# A minibinder against immunity protein Imm1

The starting design was a helical minibinder of 69 residues, set against strands and loops of the immunity protein Imm1 from Eubacteriales.

Target sequence: MGLISANNGDYAFENVDEAIDIVKSKLLDKNDIWISLDDKYPCLVVWIFGEYAALNFYQDEAGEMWLSYNADNHKEVRFMAAGEEWTPEATSIVSADNAYACIRTFLETGSRPDCIRWQEL

Starting binder: NEEFQESFLRSAEGNQIQYELRRFIRENKPSDEEILEKFRELMREAGMSEEDIEIMLDYMRAVLAKRSQ

Backbone model:
């Protein structure tokens, strides 16, 4: 059904519940989590640290990209990207619960999830 | 060098440079050549070797070529 590509390996999954289980059991706090369906694009990229997350949505390789957006958040969160610390803009931080909802919606629809607000880059 | 391209694009520095480049593109609506020059500038500011910069510019040239087809 799809693929999760992470720092510690690639994980194929057959359904949404399996994908969520992989993220929660193997990938939290230390990975950039690249999630795709049949093709490499569109894909959803997720960072999770504790209760916090940041998301990118790539519609295609060439251009259209969206970043998670919460204008009211001021907390900076240090995530891990490919084994290094990375601190995105505070306005890109959403809850981890929202990230799981986004993963589910992306896998169910193949489209940019509507569970959060986005900013186009 | 596809392996290096992917590793860089997923890195903390690669993510930051992509964000800065895409903001530049949105704000300035640059030509392909201006995009390549901005990308080069960002990578130099990050301290990347000229060899690694050329690898990433090859990636970006391919991406931009796909857009014009």
């Amino acid at each position: 059904m799809g693929l999760i590509s992470a720092n510690n390996g690639d994980y194929a999954f057959e359904n949404v519940d399996e994908a969520i289980d992989i993220v929660k059991s193997k990938l939290l706090d230390k990975n950039d989590i690249w999630i795709s369906l049949d093709d490499k694009y569109p894909c959803l990229v997720v960072w999770i640290f504790g209760e916090y997350a940041a998301l990118n949505f790539y519609q295609d390789e060439a251009g259209e990209m969206w970043l998670s957006y919460n204008a009211d958040n001021h907390k900076e969160v240090r995530f891990m990207a490919a084994g290094e610390e990375w601190t995105p803009e505070a306005t890109s931080i959403v809850s981890a619960d929202n990230a799981y909802a986004c993963i589910r919606t992306f896998l169910e629809t193949g489209s940019r999830p509507d569970c959060i607000r986005w900013q186009e880059l | 060098n596809e392996e290096f391209q992917e590793s860089f694009l997923r890195s903390a520095e690669g993510n930051q440079i992509q964000y800065e480049l895409r903001r530049f593109i949105r704000e300035n609506k640059p030509s392909d050549e201006e995009i390549l020059e901005k990308f080069r500038e960002l990578m130099r500011e990050a301290g990347m070797s000229e060899e690694d910069i050329e690898i990433m510019l090859d990636y970006m040239r391919a991406v931009l070529a796909k857009r014009s087809q």

All structures and outcomes here came from computational predictions of the interface, with nothing measured.

The binder's helix 2 lay across the target, with Ala12 and Asn15 against target Trp86, Tyr19 among hydrophobic side chains, and Arg22, Arg23 and Arg26 making polar contacts. From helix 1, Arg10 reached target Ser5, Asp32 and Trp34. From helix 4, Val63 and Lys66 met the target loop carrying Glu61 and Ala62. Each mutant was built on, and compared with, the best design so far, the incumbent.

1. The predicted binding outcome for R22S, relative to the starting design, was a loss. Binder Arg22 had hydrogen-bonded to the backbone of target Gly63 and rested against Met65 and Leu121. The mutant had no reliable pose, perhaps because serine was too short to span that gap.

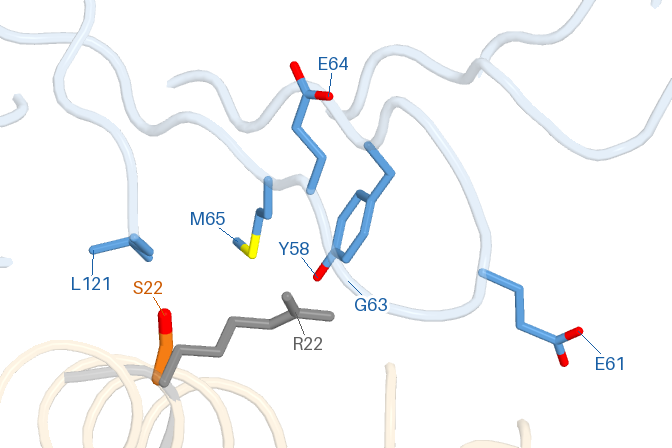
R22S on the earlier pose, with the old side chain gray, the new one orange, and target residues including Gly63, Met65 and Leu121 blue. Throughout, dashed lines are the polar contacts of just the one model drawn; the discussion ignores those that don't recur across predictions.

2. The expected effect of R22W was weaker binding. Tryptophan offered plenty of surface for target Met65 and Leu121, yet this mutant could not be placed with confidence either. Since small and bulky replacements both fared worse, the site probably suited arginine's flexible reach or its charge.

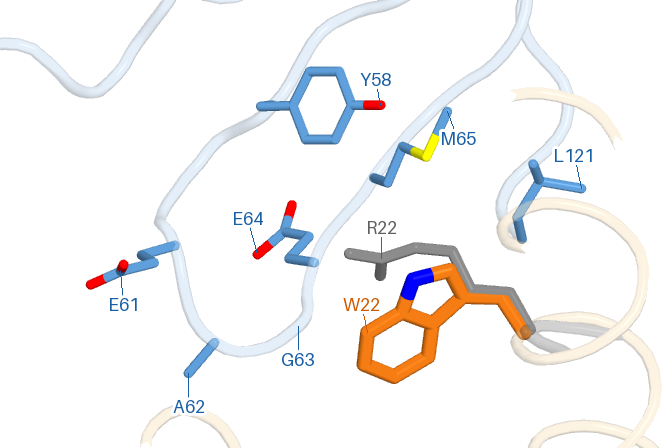
R22W on the earlier pose, beside target Gly63, Met65 and Leu121.

3. For engagement of the target, K66R brought essentially no predicted change. Arginine in helix 4 formed the same salt bridge to target Glu61 that lysine had, as might be expected of another long, positive side chain. The starting design remained the incumbent.

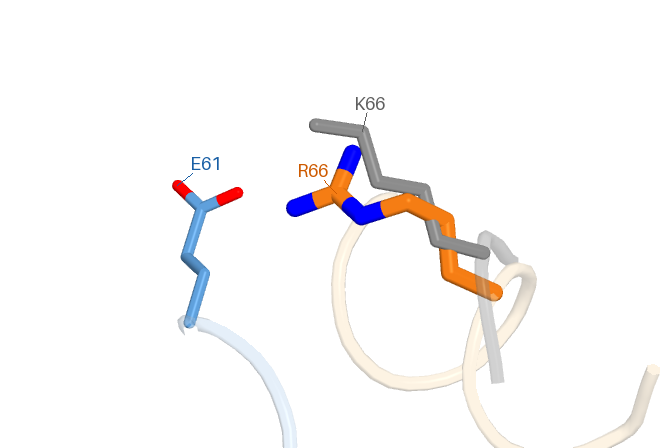
K66R beside target Glu61.

4. In terms of predicted binding, Y19D was a large improvement over the incumbent. The helix 2 tyrosine had hydrogen-bonded to target Asn56 and lain against Met65, Leu67, Trp86 and Leu121. Aspartate touched and hydrogen-bonded to target Trp86, and the pose shifted. Binder Gln5 gained a hydrogen bond to the backbone of target Glu61, and binder Leu9 settled onto target Trp34 and Tyr58. Meanwhile, binder Ala12 left target Trp86, and binder Arg22 left target Gly63 and Met65. Despite its contacts, the bulky ring may have held the binder out of a better position. Y19D was carried forward.

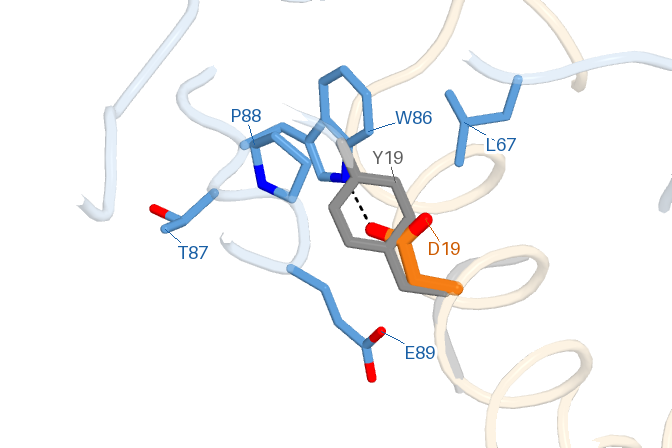
Y19D with the old binder laid onto the new pose, near target Leu67, Trp86 and Glu89.

5. With R10G, the binder's modelled affinity fell sharply. Arg10 in helix 1 had hydrogen-bonded to target Ser5, formed a salt bridge with Asp32 and leaned on Trp34. No dependable pose emerged with glycine, which lacked a side chain for those jobs and may also have loosened the helix.

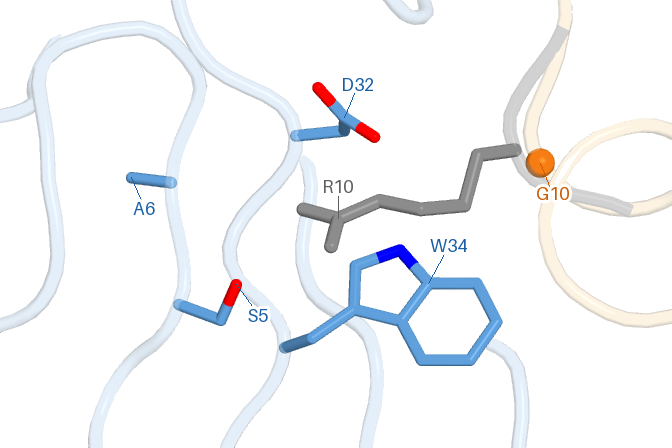
R10G on the earlier pose, with target Ser5, Asp32 and Trp34.

6. Mutant E6D was predicted to preserve affinity. The shorter acid in helix 1 kept the salt bridge to target Lys40, suggesting some latitude in length. Binder Arg22 also gained a hydrogen bond to the backbone of target Leu121, without evident benefit, and the mutation was not kept.

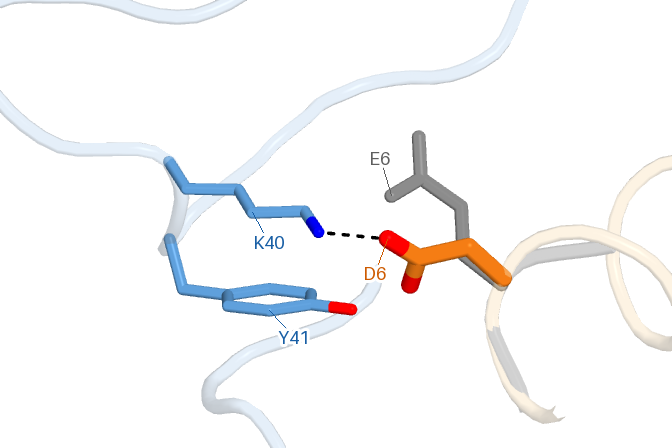
E6D beside target Lys40 and Tyr41.

7. Against the incumbent, the computed binding outcome for S68N was a wash. Ser68, in the binder's tail, had used its backbone to hydrogen-bond to target Glu120, whereas asparagine made no consistent contact. That bond appeared dispensable, and the incumbent stood.

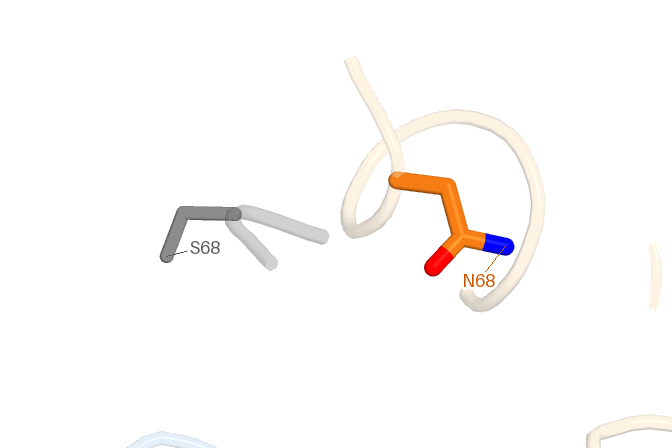
S68N with the old binder laid onto the new pose, and no target residue near enough to draw.

8. The predicted effect of R67H was much weaker binding. Arg67, also in the binder's tail, had rested against target Glu120, and the mutant lacked a trustworthy pose. Shorter and mostly neutral, histidine may have been a poor partner for that acid, though this contact alone hardly explained so large a loss.

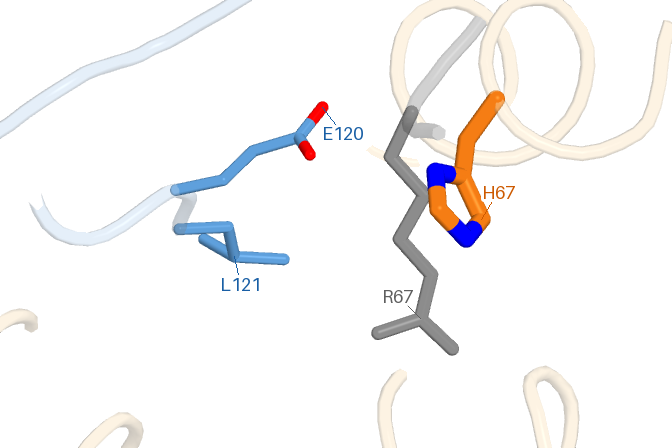
R67H on the earlier pose, near target Glu120 and Leu121.

9. K66N left modelled engagement of the target about the same. By now binder Lys66 formed its salt bridge with target Asp60, while asparagine only grazed target Ala62 and Glu120. Binder Tyr59 also lost touch with target Ala62, and binder Arg22 gained a hydrogen bond to the backbone of target Leu121. Either the bridge mattered little or the changes offset each other. Lysine stayed.

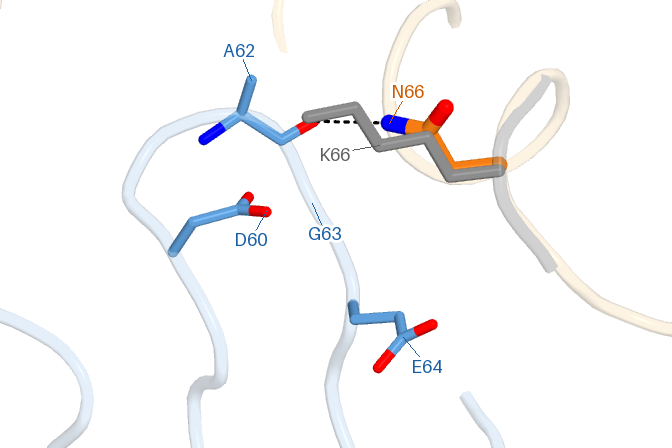
K66N beside target Asp60, Ala62 and Glu64.

10. In terms of expected binding, M60E was a large step backward. Met60 in helix 4 had nestled against target Leu121, and the mutant could not be reliably positioned. A charged carboxylate probably paid a steep price for shedding water in that greasy spot, and may have disturbed the binder's own packing.

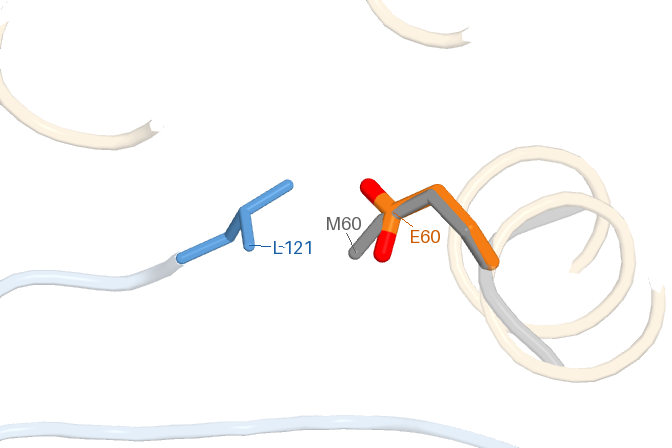
M60E on the earlier pose, beside target Leu121.

11. With Q18L, predicted affinity rose. Gln18 in helix 2 had only brushed target Tyr58 and Met65, whereas leucine sat against Met65, plausibly a better match for that nonpolar side chain. Binder Arg22 gained a hydrogen bond to the backbone of target Leu121, while contacts lapsed between binder Asn15 and target Trp47, and between the Ala62 residues of the two chains. Q18L joined Y19D in the incumbent.

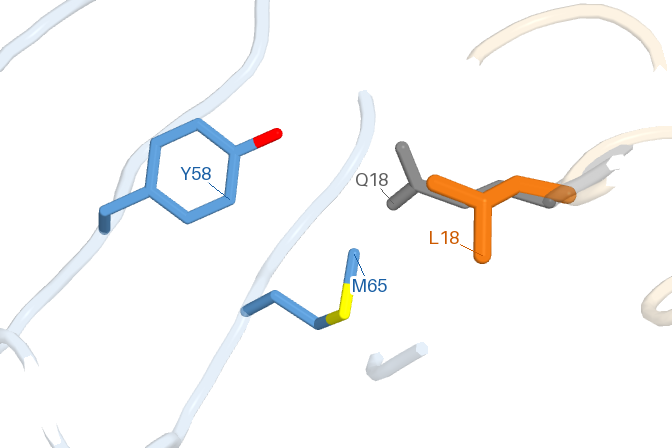
Q18L beside target Tyr58 and Met65.

12. Mutant Q16L came out as affinity-preserving in the prediction. Gln16 in helix 2 had skimmed target Glu85 and Trp86, and leucine likewise scarcely reached Trp86, apparently finding little surface to bury. Binder Asn15 and Ala62 regained their lapsed contacts, while binder Glu2 drew away from target Glu61. The mutation was not kept.

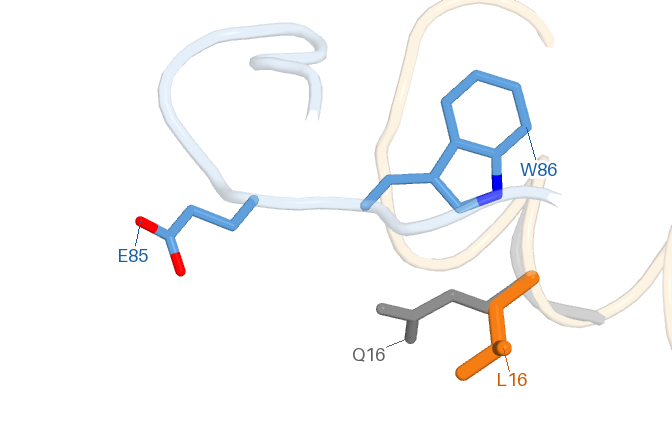
Q16L near target Glu85 and Trp86.

13. Compared with the incumbent, the predicted binding outcome for R10T was a heavy loss. Binder Arg10 had still engaged target Ser5, Asp32 and Trp34, and threonine yielded no convincing pose. Its hydroxyl could form hydrogen bonds, but presumably sat too close to the helix to replace arginine's charged tip.

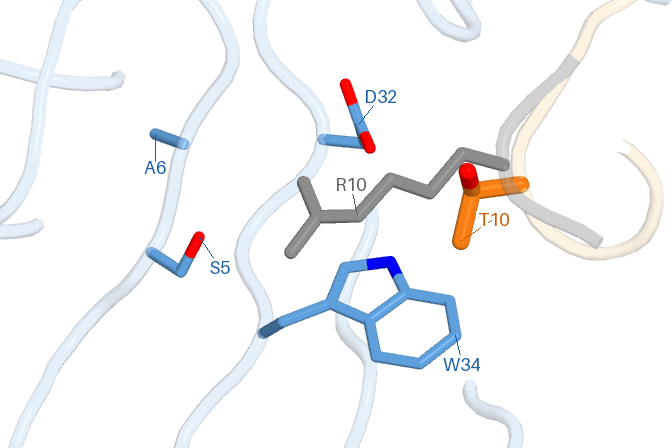
R10T on the earlier pose, with target Ser5, Asp32 and Trp34.

14. R10Q was expected to make binding far weaker. Glutamine offered more length than threonine, but the binder's placement was again uncertain. Still shorter than arginine and uncharged, it could not form a salt bridge with target Asp32, suggesting that a fairly long polar side chain was not enough.

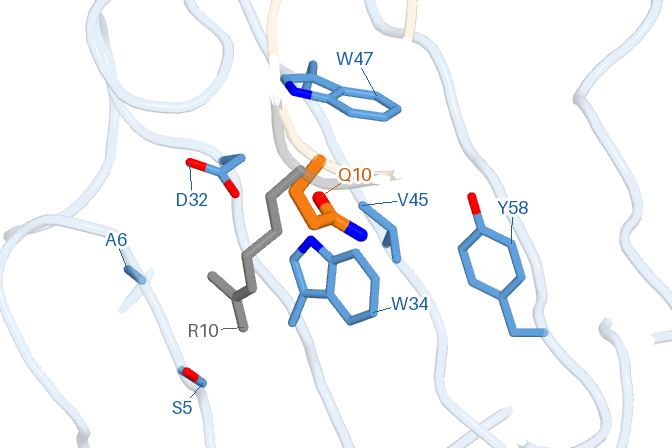
R10Q on the earlier pose, with target Ser5, Asp32, Trp34, Trp47 and Tyr58.

15. For computed engagement of the target, R10N was a large loss. Asparagine gave no credible pose either. Like the other replacements here, it lacked the combination of reach, positive charge and a broad, flat tip that seemed to let arginine satisfy target Ser5, Asp32 and Trp34 together.

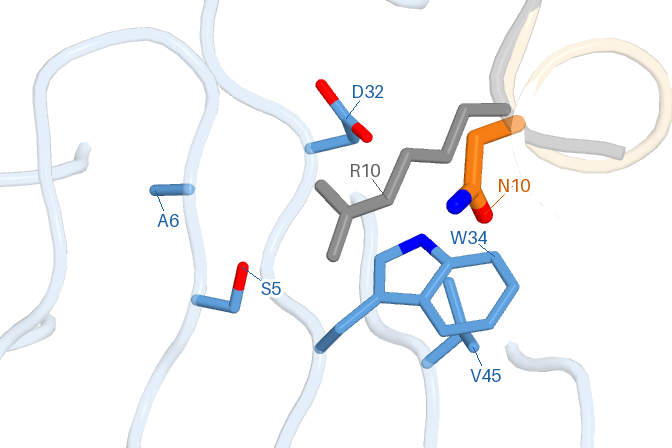
R10N on the earlier pose, with target Ser5, Asp32, Trp34 and Val45.

16. In terms of predicted binding, E2H improved on the incumbent. Glu2 in helix 1 had pressed against target Glu61, bringing negative charges together. Histidine kept the contact and probably relieved the repulsion. Binder Asn15 also returned to target Trp47, and binder Ala62 to target Ala62, although the same returns had accompanied no gain with Q16L. E2H was kept.

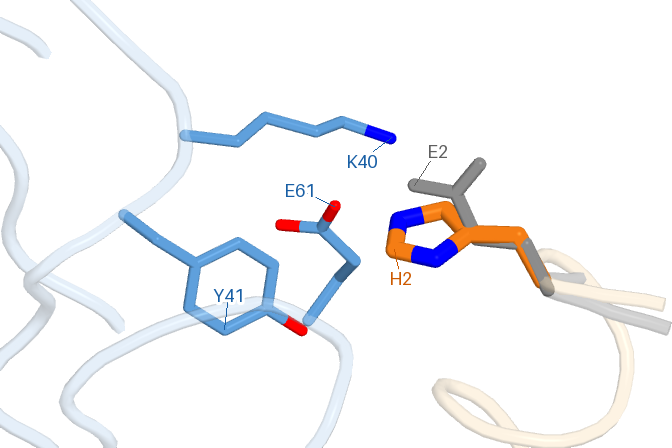
E2H near target Lys40, Tyr41 and Glu61.

The best design overall combined E2H, Q18L and Y19D. It ranked far above the start, and its interface was predicted with confidence.

Final binder: NHEFQESFLRSAEGNQILDELRRFIRENKPSDEEILEKFRELMREAGMSEEDIEIMLDYMRAVLAKRSQ

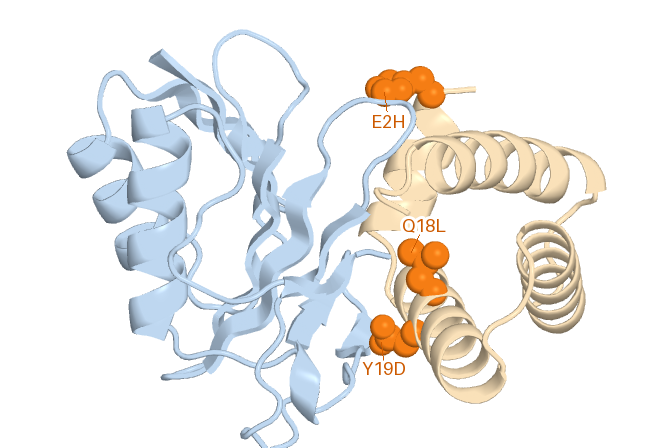
The whole final complex, with the target pale blue, the binder pale orange, and the side chains changed by E2H, Q18L and Y19D as orange spheres.

Against Imm1, the predictions favored a binder anchored by arginine at position 10, facing target Ser5, Asp32 and Trp34. Every replacement tried there fared far worse. They also favored keeping binder Arg22 by target Leu121 and binder Arg67 by target Glu120. Nonpolar side chains suited positions with a nonpolar partner in reach, namely binder Leu18 on target Met65 and binder Met60 on target Leu121. At binder position 19, a small aspartate accepting a hydrogen bond from target Trp86 was much preferred to tyrosine, while positions 6, 16, 66 and 68 tolerated the mutations tried. On the binder side, the predictions argued against shortening the arginines at 10, 22 and 67, placing a bulky aromatic at 19 or 22, putting an acid at 60, or leaving a negative charge at position 2 beside target Glu61.